Interviewer: The target is a Cache domain protein from Leptospira: MDLQLYVVDERGIVIYDSEGIRKGLDYSKKNDVYLTLQGKYGARSSPLTISESDKGLFIAAPIRKNGKIIGAVTVIKPKKV

The starting nanobody, numbered sequentially, is: EVQLVESGGGLVQPGGSLRLSCAASGYTISNFLVGWYRQAPGKGREFVAAINPYGITNYADSVKGRFTISRDNSKNTVYLQMNSLRAEDTAVYYCAADDQSSPDSYYWGQGTQVTVSS

Structure prediction before any mutation:
């Protein structure tokens, strides 16, 4: 299973999704996105879309242009390997 | 509370077809990302197909061209049409829904058995 990621713009709208199903969705309320767009450490622990028994760690990093946060990228990693 | 109920499973011959339904009660799922997953005996649960609120779909490679996910928002239901069934498709099939307007909401059904056997 490959590592998954999505990218949001400044509003929290998904503009790229490695699985191709999240693009266009409003993720501004998800904790990984919400906190990262505020300049804080943004992460969440939520079920993966693939497995009921697996929890995923969603870890986001800001995308900056000229010091301004213009979006975020979230990497999804299984808590267990 | 949100409840998801799968139906439509059963025993079918190889090459046959089944249509699974995932019906939601207690609220509207039109704004949810909905997926189907399956678990064969002794194996982990695996991804089958997903559909987002805009109708964009993704499929596992093992089911591409044979399975079709769809949604009917007027019936608050997501379907999985399974054609050209094979013995390796035998599993319990689960639906799951992700409400992306909530920080971490996530719901699973209890599953429906599909058995492909001569």
């Amino acid at each position: 299973m490959d590592l998954q990621l999505y990218v949001v713009d400044e509003r929290g709208i998904v503009i790229y999704d490695s699985e191709g199903i999240r693009k266009g969705l409003d993720y501004s309320k998800k904790n990984d996105v919400y906190l990262t767009l505020q300049g804080k450490y943004g992460a969440r622990s939520s079920p993966l879309t693939i497995s009921e028994s697996d929890k995923g760690l969603f870890i986001a990093a800001p995308i900056r242009k000229n010091g301004k946060i213009i979006g975020a990228v979230t990497v999804i990693k299984p808590k267990k390997v | 509370e949100v409840q998801l109920v799968e139906s439509g499973g059963g025993l079918v011959q190889p090459g046959g077809s089944l249509r699974l339904s995932c019906a939601a009660s207690g609220y509207t799922i039109s704004n949810f990302l909905v997926g189907w997953y399956r678990q064969a005996p002794g194996k982990g649960r695996e991804f089958v197909a997903a559909i987002n609120p805009y109708g964009i779909t993704n499929y596992a490679d093992s089911v591409k061209g044979r399975f079709t996910i769809s949604r009917d928002n007027s019936k608050n239901t997501v379907y999985l049409q399974m054609n050209s069934l094979r013995a390796e498709d035998t599993a319990v099939y689960y639906c799951a829904a992700d409400d992306q307007s909530s920080p971490d909401s996530y719901y699973w059904g209890q599953g429906t058995q599909v058995t492909v056997s001569s």

Designer: All structures and outcomes here are computed, and none has been confirmed by experiment.

Interviewer: What about L to V at position 33, in CDR1, with Y to N at position 54, in CDR2?

Designer: The pair is predicted to be damaging. L33 originally rests against target I21, and Y54 against target G24 and L25. The variant has no reliable placement, perhaps because both replacements are smaller.

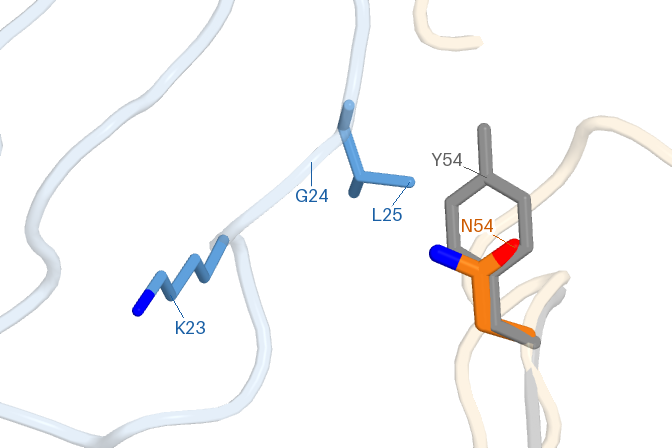
Y to N at position 54 near target K23, G24 and L25, with the old side chain gray, the new orange and the target blue. In every panel, a dashed line is a polar contact in that particular model; the text follows the consensus of the predictions, so the two can differ.

Interviewer: And L to F at position 33, with P to A at position 103, in CDR3?

Designer: Weaker binding is predicted, with no dependable pose. Phenylalanine might crowd target I21. P103 only grazes the target, but its rigidity could matter.

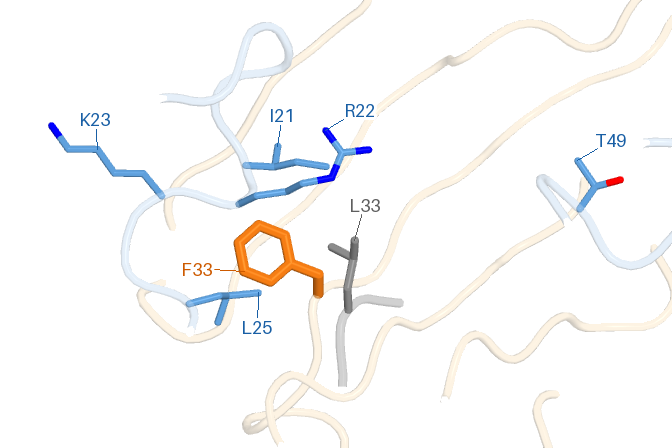
L to F at position 33 near target I21, L25 and T49.

Interviewer: Y to F at position 54, with D to Y at position 104, in CDR3?

Designer: These are predicted to be tolerated, but aren't kept. F54 still lies against target G24 and L25, losing the hydrogen bond to G24's backbone. Y104 gains one to target N31, possibly compensating.

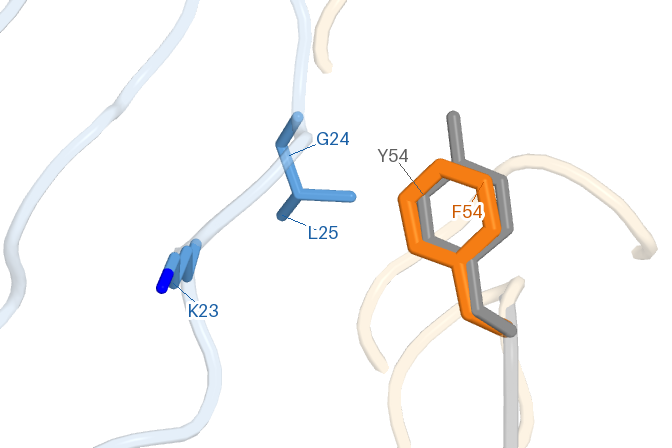
Y to F at position 54 near target G24 and L25.

Interviewer: Y to F at position 54 again, with T to Y at position 57, also in CDR2?

Designer: Predicted binding is essentially unchanged, so the starting design stays. Either residue at 57 merely brushes target I21. With no evident compensation, Y54's ring seems more important than its hydroxyl.

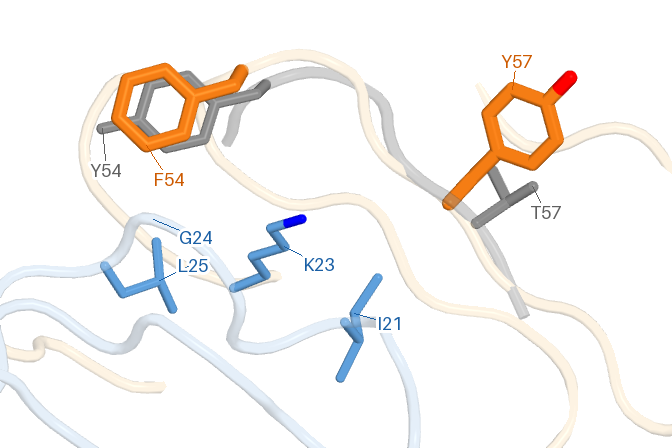
Y to F at position 54 and T to Y at position 57 near target I21, G24 and L25.

Interviewer: L to D at position 33, with T to D at position 57?

Designer: The variant is expected to bind more weakly and has no trustworthy pose. Both carboxylates would sit near the target's hydrophobic I21, where shedding water is probably costly.

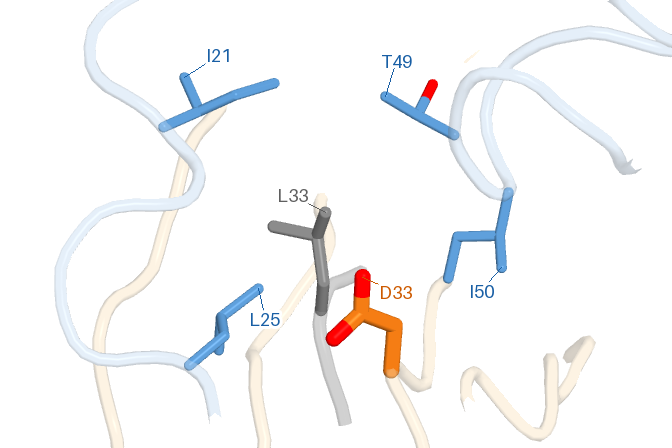
L to D at position 33 near target I21, L25 and T49.

Interviewer: P to D at position 53, in CDR2, with Y to A at position 106, in CDR3?

Designer: That is predicted to be damaging. P53 ordinarily meets target L25, and Y106 covers target P47. The placement becomes uncertain, plausibly because both edits remove nonpolar surface.

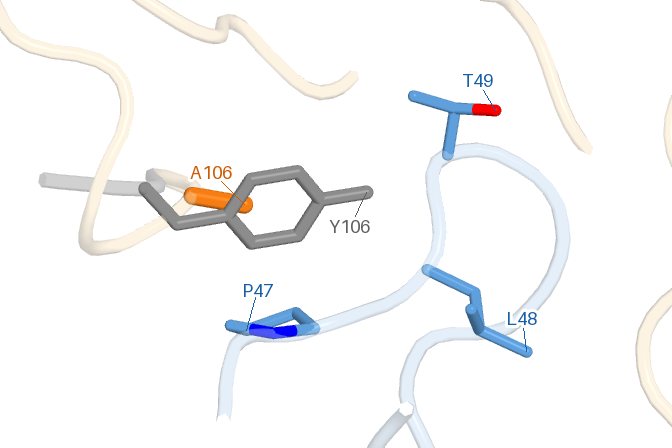
Y to A at position 106 near target P47, L48 and T49, with the variant overlaid on the earlier pose.

Interviewer: N to L at position 58, in CDR2, with P to R at position 103?

Designer: This is predicted to bind more tightly and becomes the best design so far. L58 trades a hydrogen bond to target E19's backbone for packing against E19, I21 and I50, a largely hydrophobic patch. R103 reaches target Y34 and hydrogen-bonds to N31. Either could drive the gain.

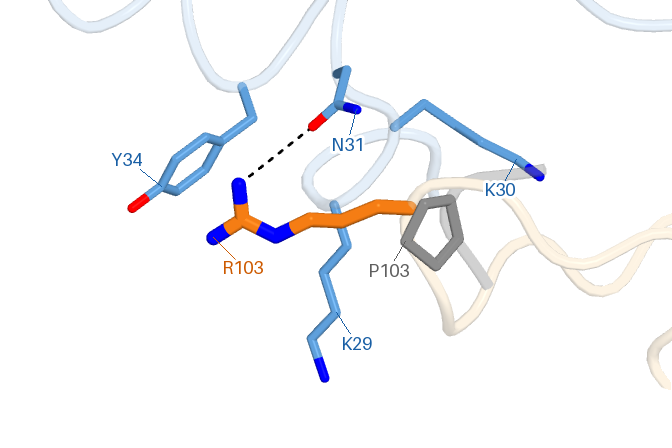
P to R at position 103 near target K30, N31 and Y34.

Interviewer: On that design, D to Q at position 99, in CDR3, with Y to L at position 106?

Designer: They are predicted to be tolerated, and aren't retained. Position 99 still bonds to target K30 through its backbone. L106 touches target L48 as well as P47, but binder R103 loses target Y34.

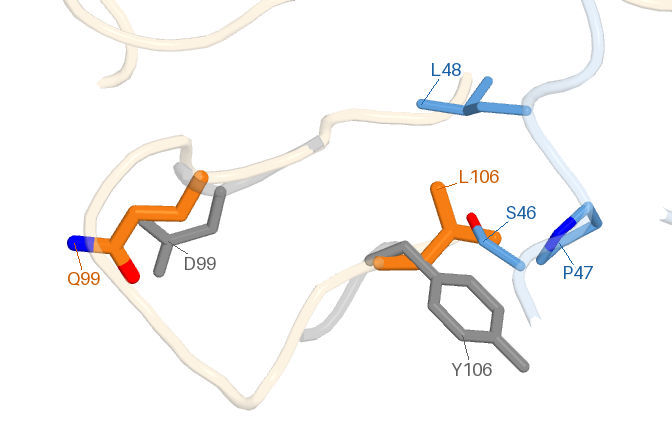
Y to L at position 106 and D to Q at position 99, with target S46, P47 and L48.

Interviewer: I to T at position 56, in CDR2, with Y to V at position 106?

Designer: These are predicted to be advantageous, and both carry forward. T56 settles against target I21, which isoleucine only skimmed. V106 adds target L48 to P47, but leucine did too, so that contact alone doesn't explain the gain.

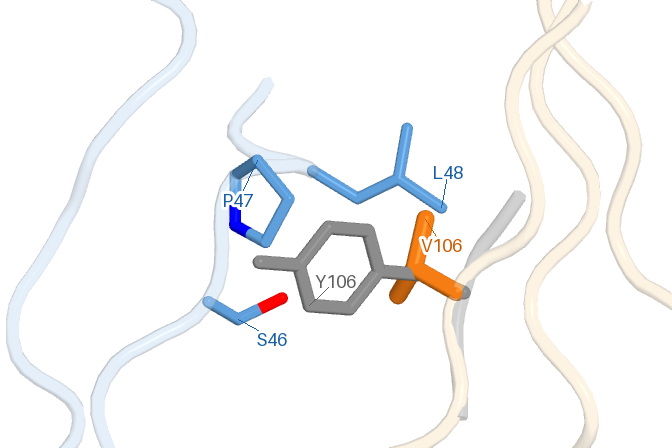
Y to V at position 106 near target S46, P47 and L48.

Interviewer: L to R at position 33, with P to F at position 53?

Designer: Predicted binding is far weaker, and no convincing pose emerges. A long charged chain and a bulky ring probably fit poorly where leucine and proline meet target I21 and L25.

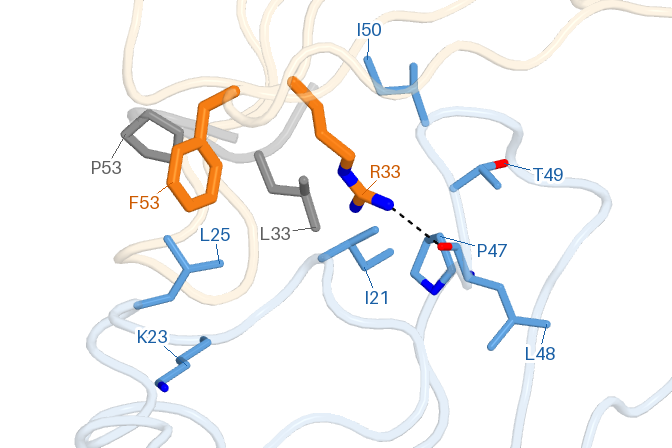
L to R at position 33 and P to F at position 53 near target I21, L25 and L48.

Interviewer: D to Y at position 98 and D to Y at position 99, both in CDR3?

Designer: They are predicted to be damaging. Y99 keeps the backbone bond, but Y98 gives up aspartate's salt bridge to target K30 and its packing on L48. Binder D104 picks up K30, apparently without making up for this and for lost framework contacts with target D54.

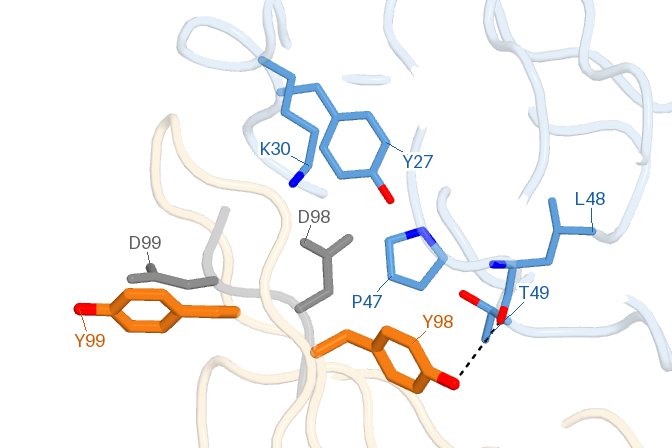
D to Y at positions 98 and 99 near target K30, P47 and L48.

Interviewer: D to K at position 99, with Q to P at neighboring position 100?

Designer: Tighter binding is predicted, making this the best design so far. K99 preserves the backbone bond to target K30. P100 retains packing on target L25 and Y27 but loses glutamine's bond to D26, whose backbone now pairs with binder S101's. Proline may stiffen the loop helpfully, though neither edit is isolated.

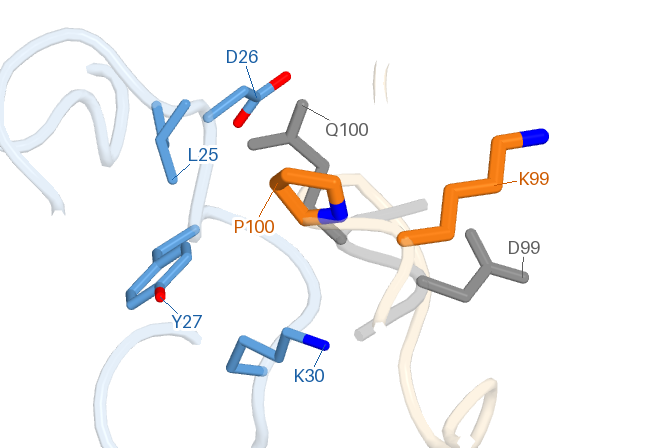
Q to P at position 100 and D to K at position 99 near target L25, D26, Y27 and K30.

Interviewer: I to F at position 51, in CDR2, with S to D at position 102, in CDR3?

Designer: The pair is expected to weaken binding. Position 51 hardly engages the target either way, and D102 keeps serine's backbone bond to target K30. The harm may be indirect, since P100 loses target Y27 and S101 stops packing on target D26.

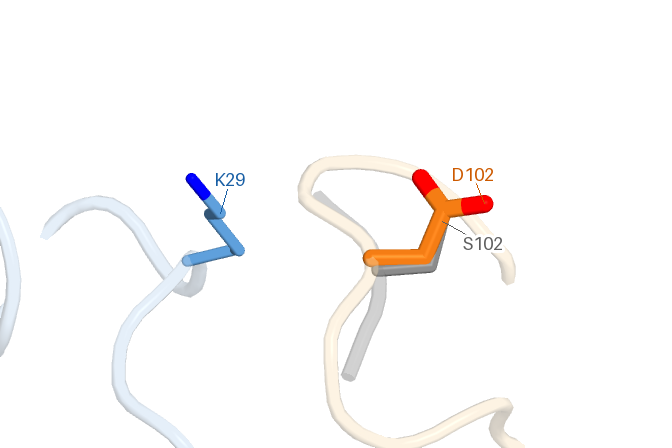
S to D at position 102 near target K29.

Interviewer: Y to V at position 54, with R to S at position 103?

Designer: That is predicted to be severely damaging. V54 loses hold of target G24 and L25, while S103 no longer reaches target N31. Both seem too short.

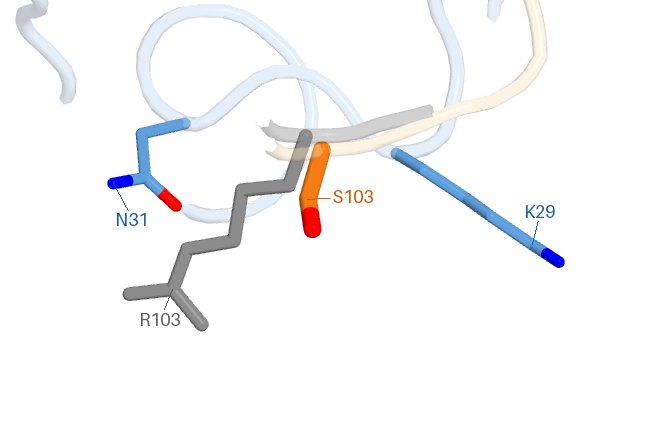
R to S at position 103 near target K29 and N31.

Interviewer: S to R at position 101, in CDR3, with R to Y at position 103?

Designer: This is predicted to bind more weakly. Y103 preserves arginine's packing and hydrogen bond with target N31. R101, however, loses serine's backbone pairing with target D26 and only grazes K29, making it the likelier cause.

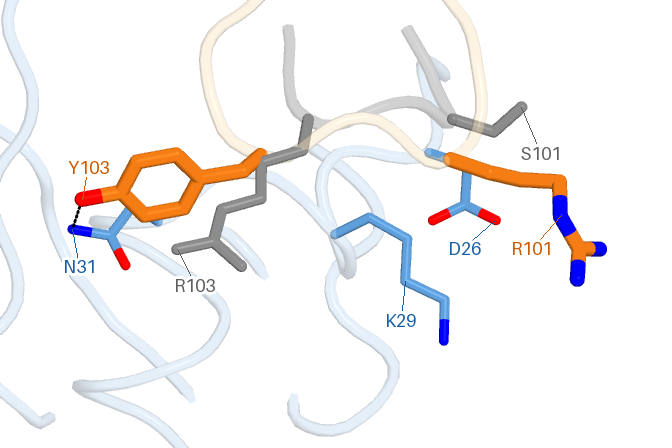
R to Y at position 103 and S to R at position 101 near target D26, K29 and N31.

Interviewer: A to M at position 50, in CDR2, again with R to Y at position 103?

Designer: Together they are predicted to be advantageous, and both are kept. Alanine scarcely reaches target I21, whereas methionine's flexible, nonpolar chain contacts I21, L48 and I50. Y103 leans on target N31 without the hydrogen bond, so better filling at 50 is the plausible explanation.

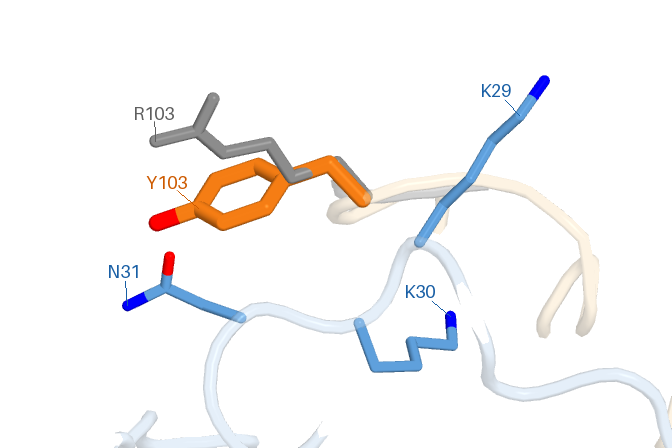
R to Y at position 103 near target K29, K30 and N31.

Interviewer: L to I at position 33, with S to R at position 102?

Designer: Much weaker binding is predicted. Position 33 shifts from target L48, its current partner, to I21 and L25. R102 swaps the bond to target K30 for contacts with N31 and Y34, while the binder's framework loses target S51 and E52. The new contacts apparently come at the expense of the overall fit.

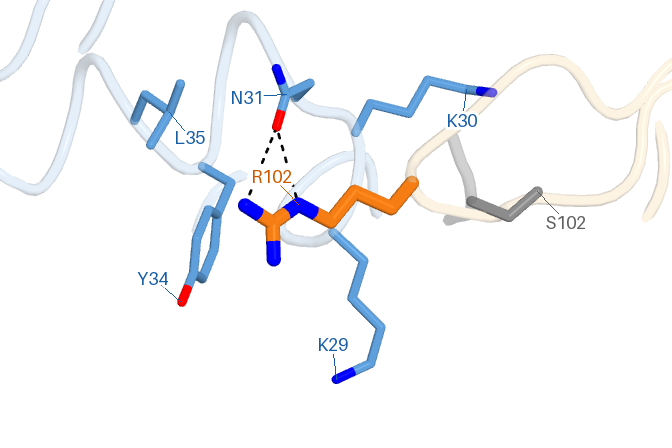
S to R at position 102 near target K30, N31 and Y34, with the old binder overlaid on the new pose.

Interviewer: Which design comes out best?

Designer: The one from the methionine round, predicted to bind far more tightly than the start. It carries M50, T56, L58, K99, P100, Y103 and V106: EVQLVESGGGLVQPGGSLRLSCAASGYTISNFLVGWYRQAPGKGREFVAMINPYGTTLYADSVKGRFTISRDNSKNTVYLQMNSLRAEDTAVYYCAADKPSSYDSVYWGQGTQVTVSS

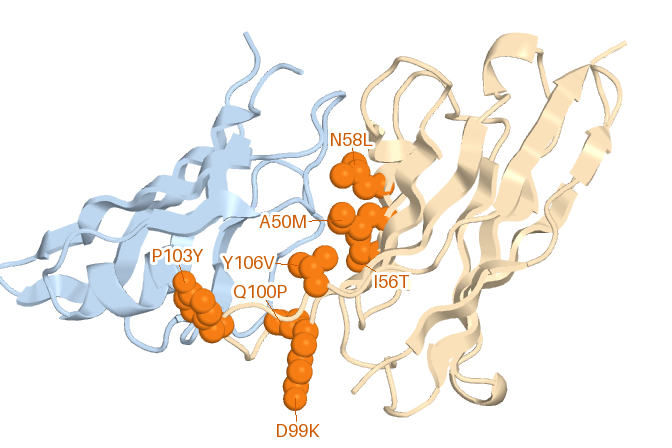
The final complex, with the target pale blue, the binder pale orange and changed side chains as orange spheres.

Interviewer: What does this target want from a binder?

Designer: The predictions favor nonpolar coverage of target I21, L48 and I50 by binder L33, M50 and L58, with T56 alongside and a modest hydrophobic residue at 106 over P47. Binder P53, P100 and an aromatic ring at 54 cover target L25.

They also favor an acid at binder 98 for target K30, and a large side chain at 103 reaching target N31. Binder 99, 101 and 102 bond through their backbones to target K30 and D26. Position 99 accepts varied side chains, while serine looks safest at the other two.

Avoid charges against the hydrophobic patch, small residues at 54 and replacing L33. Every variant altering L33 fares worse in the predictions, though edits always come in pairs, leaving individual effects uncertain.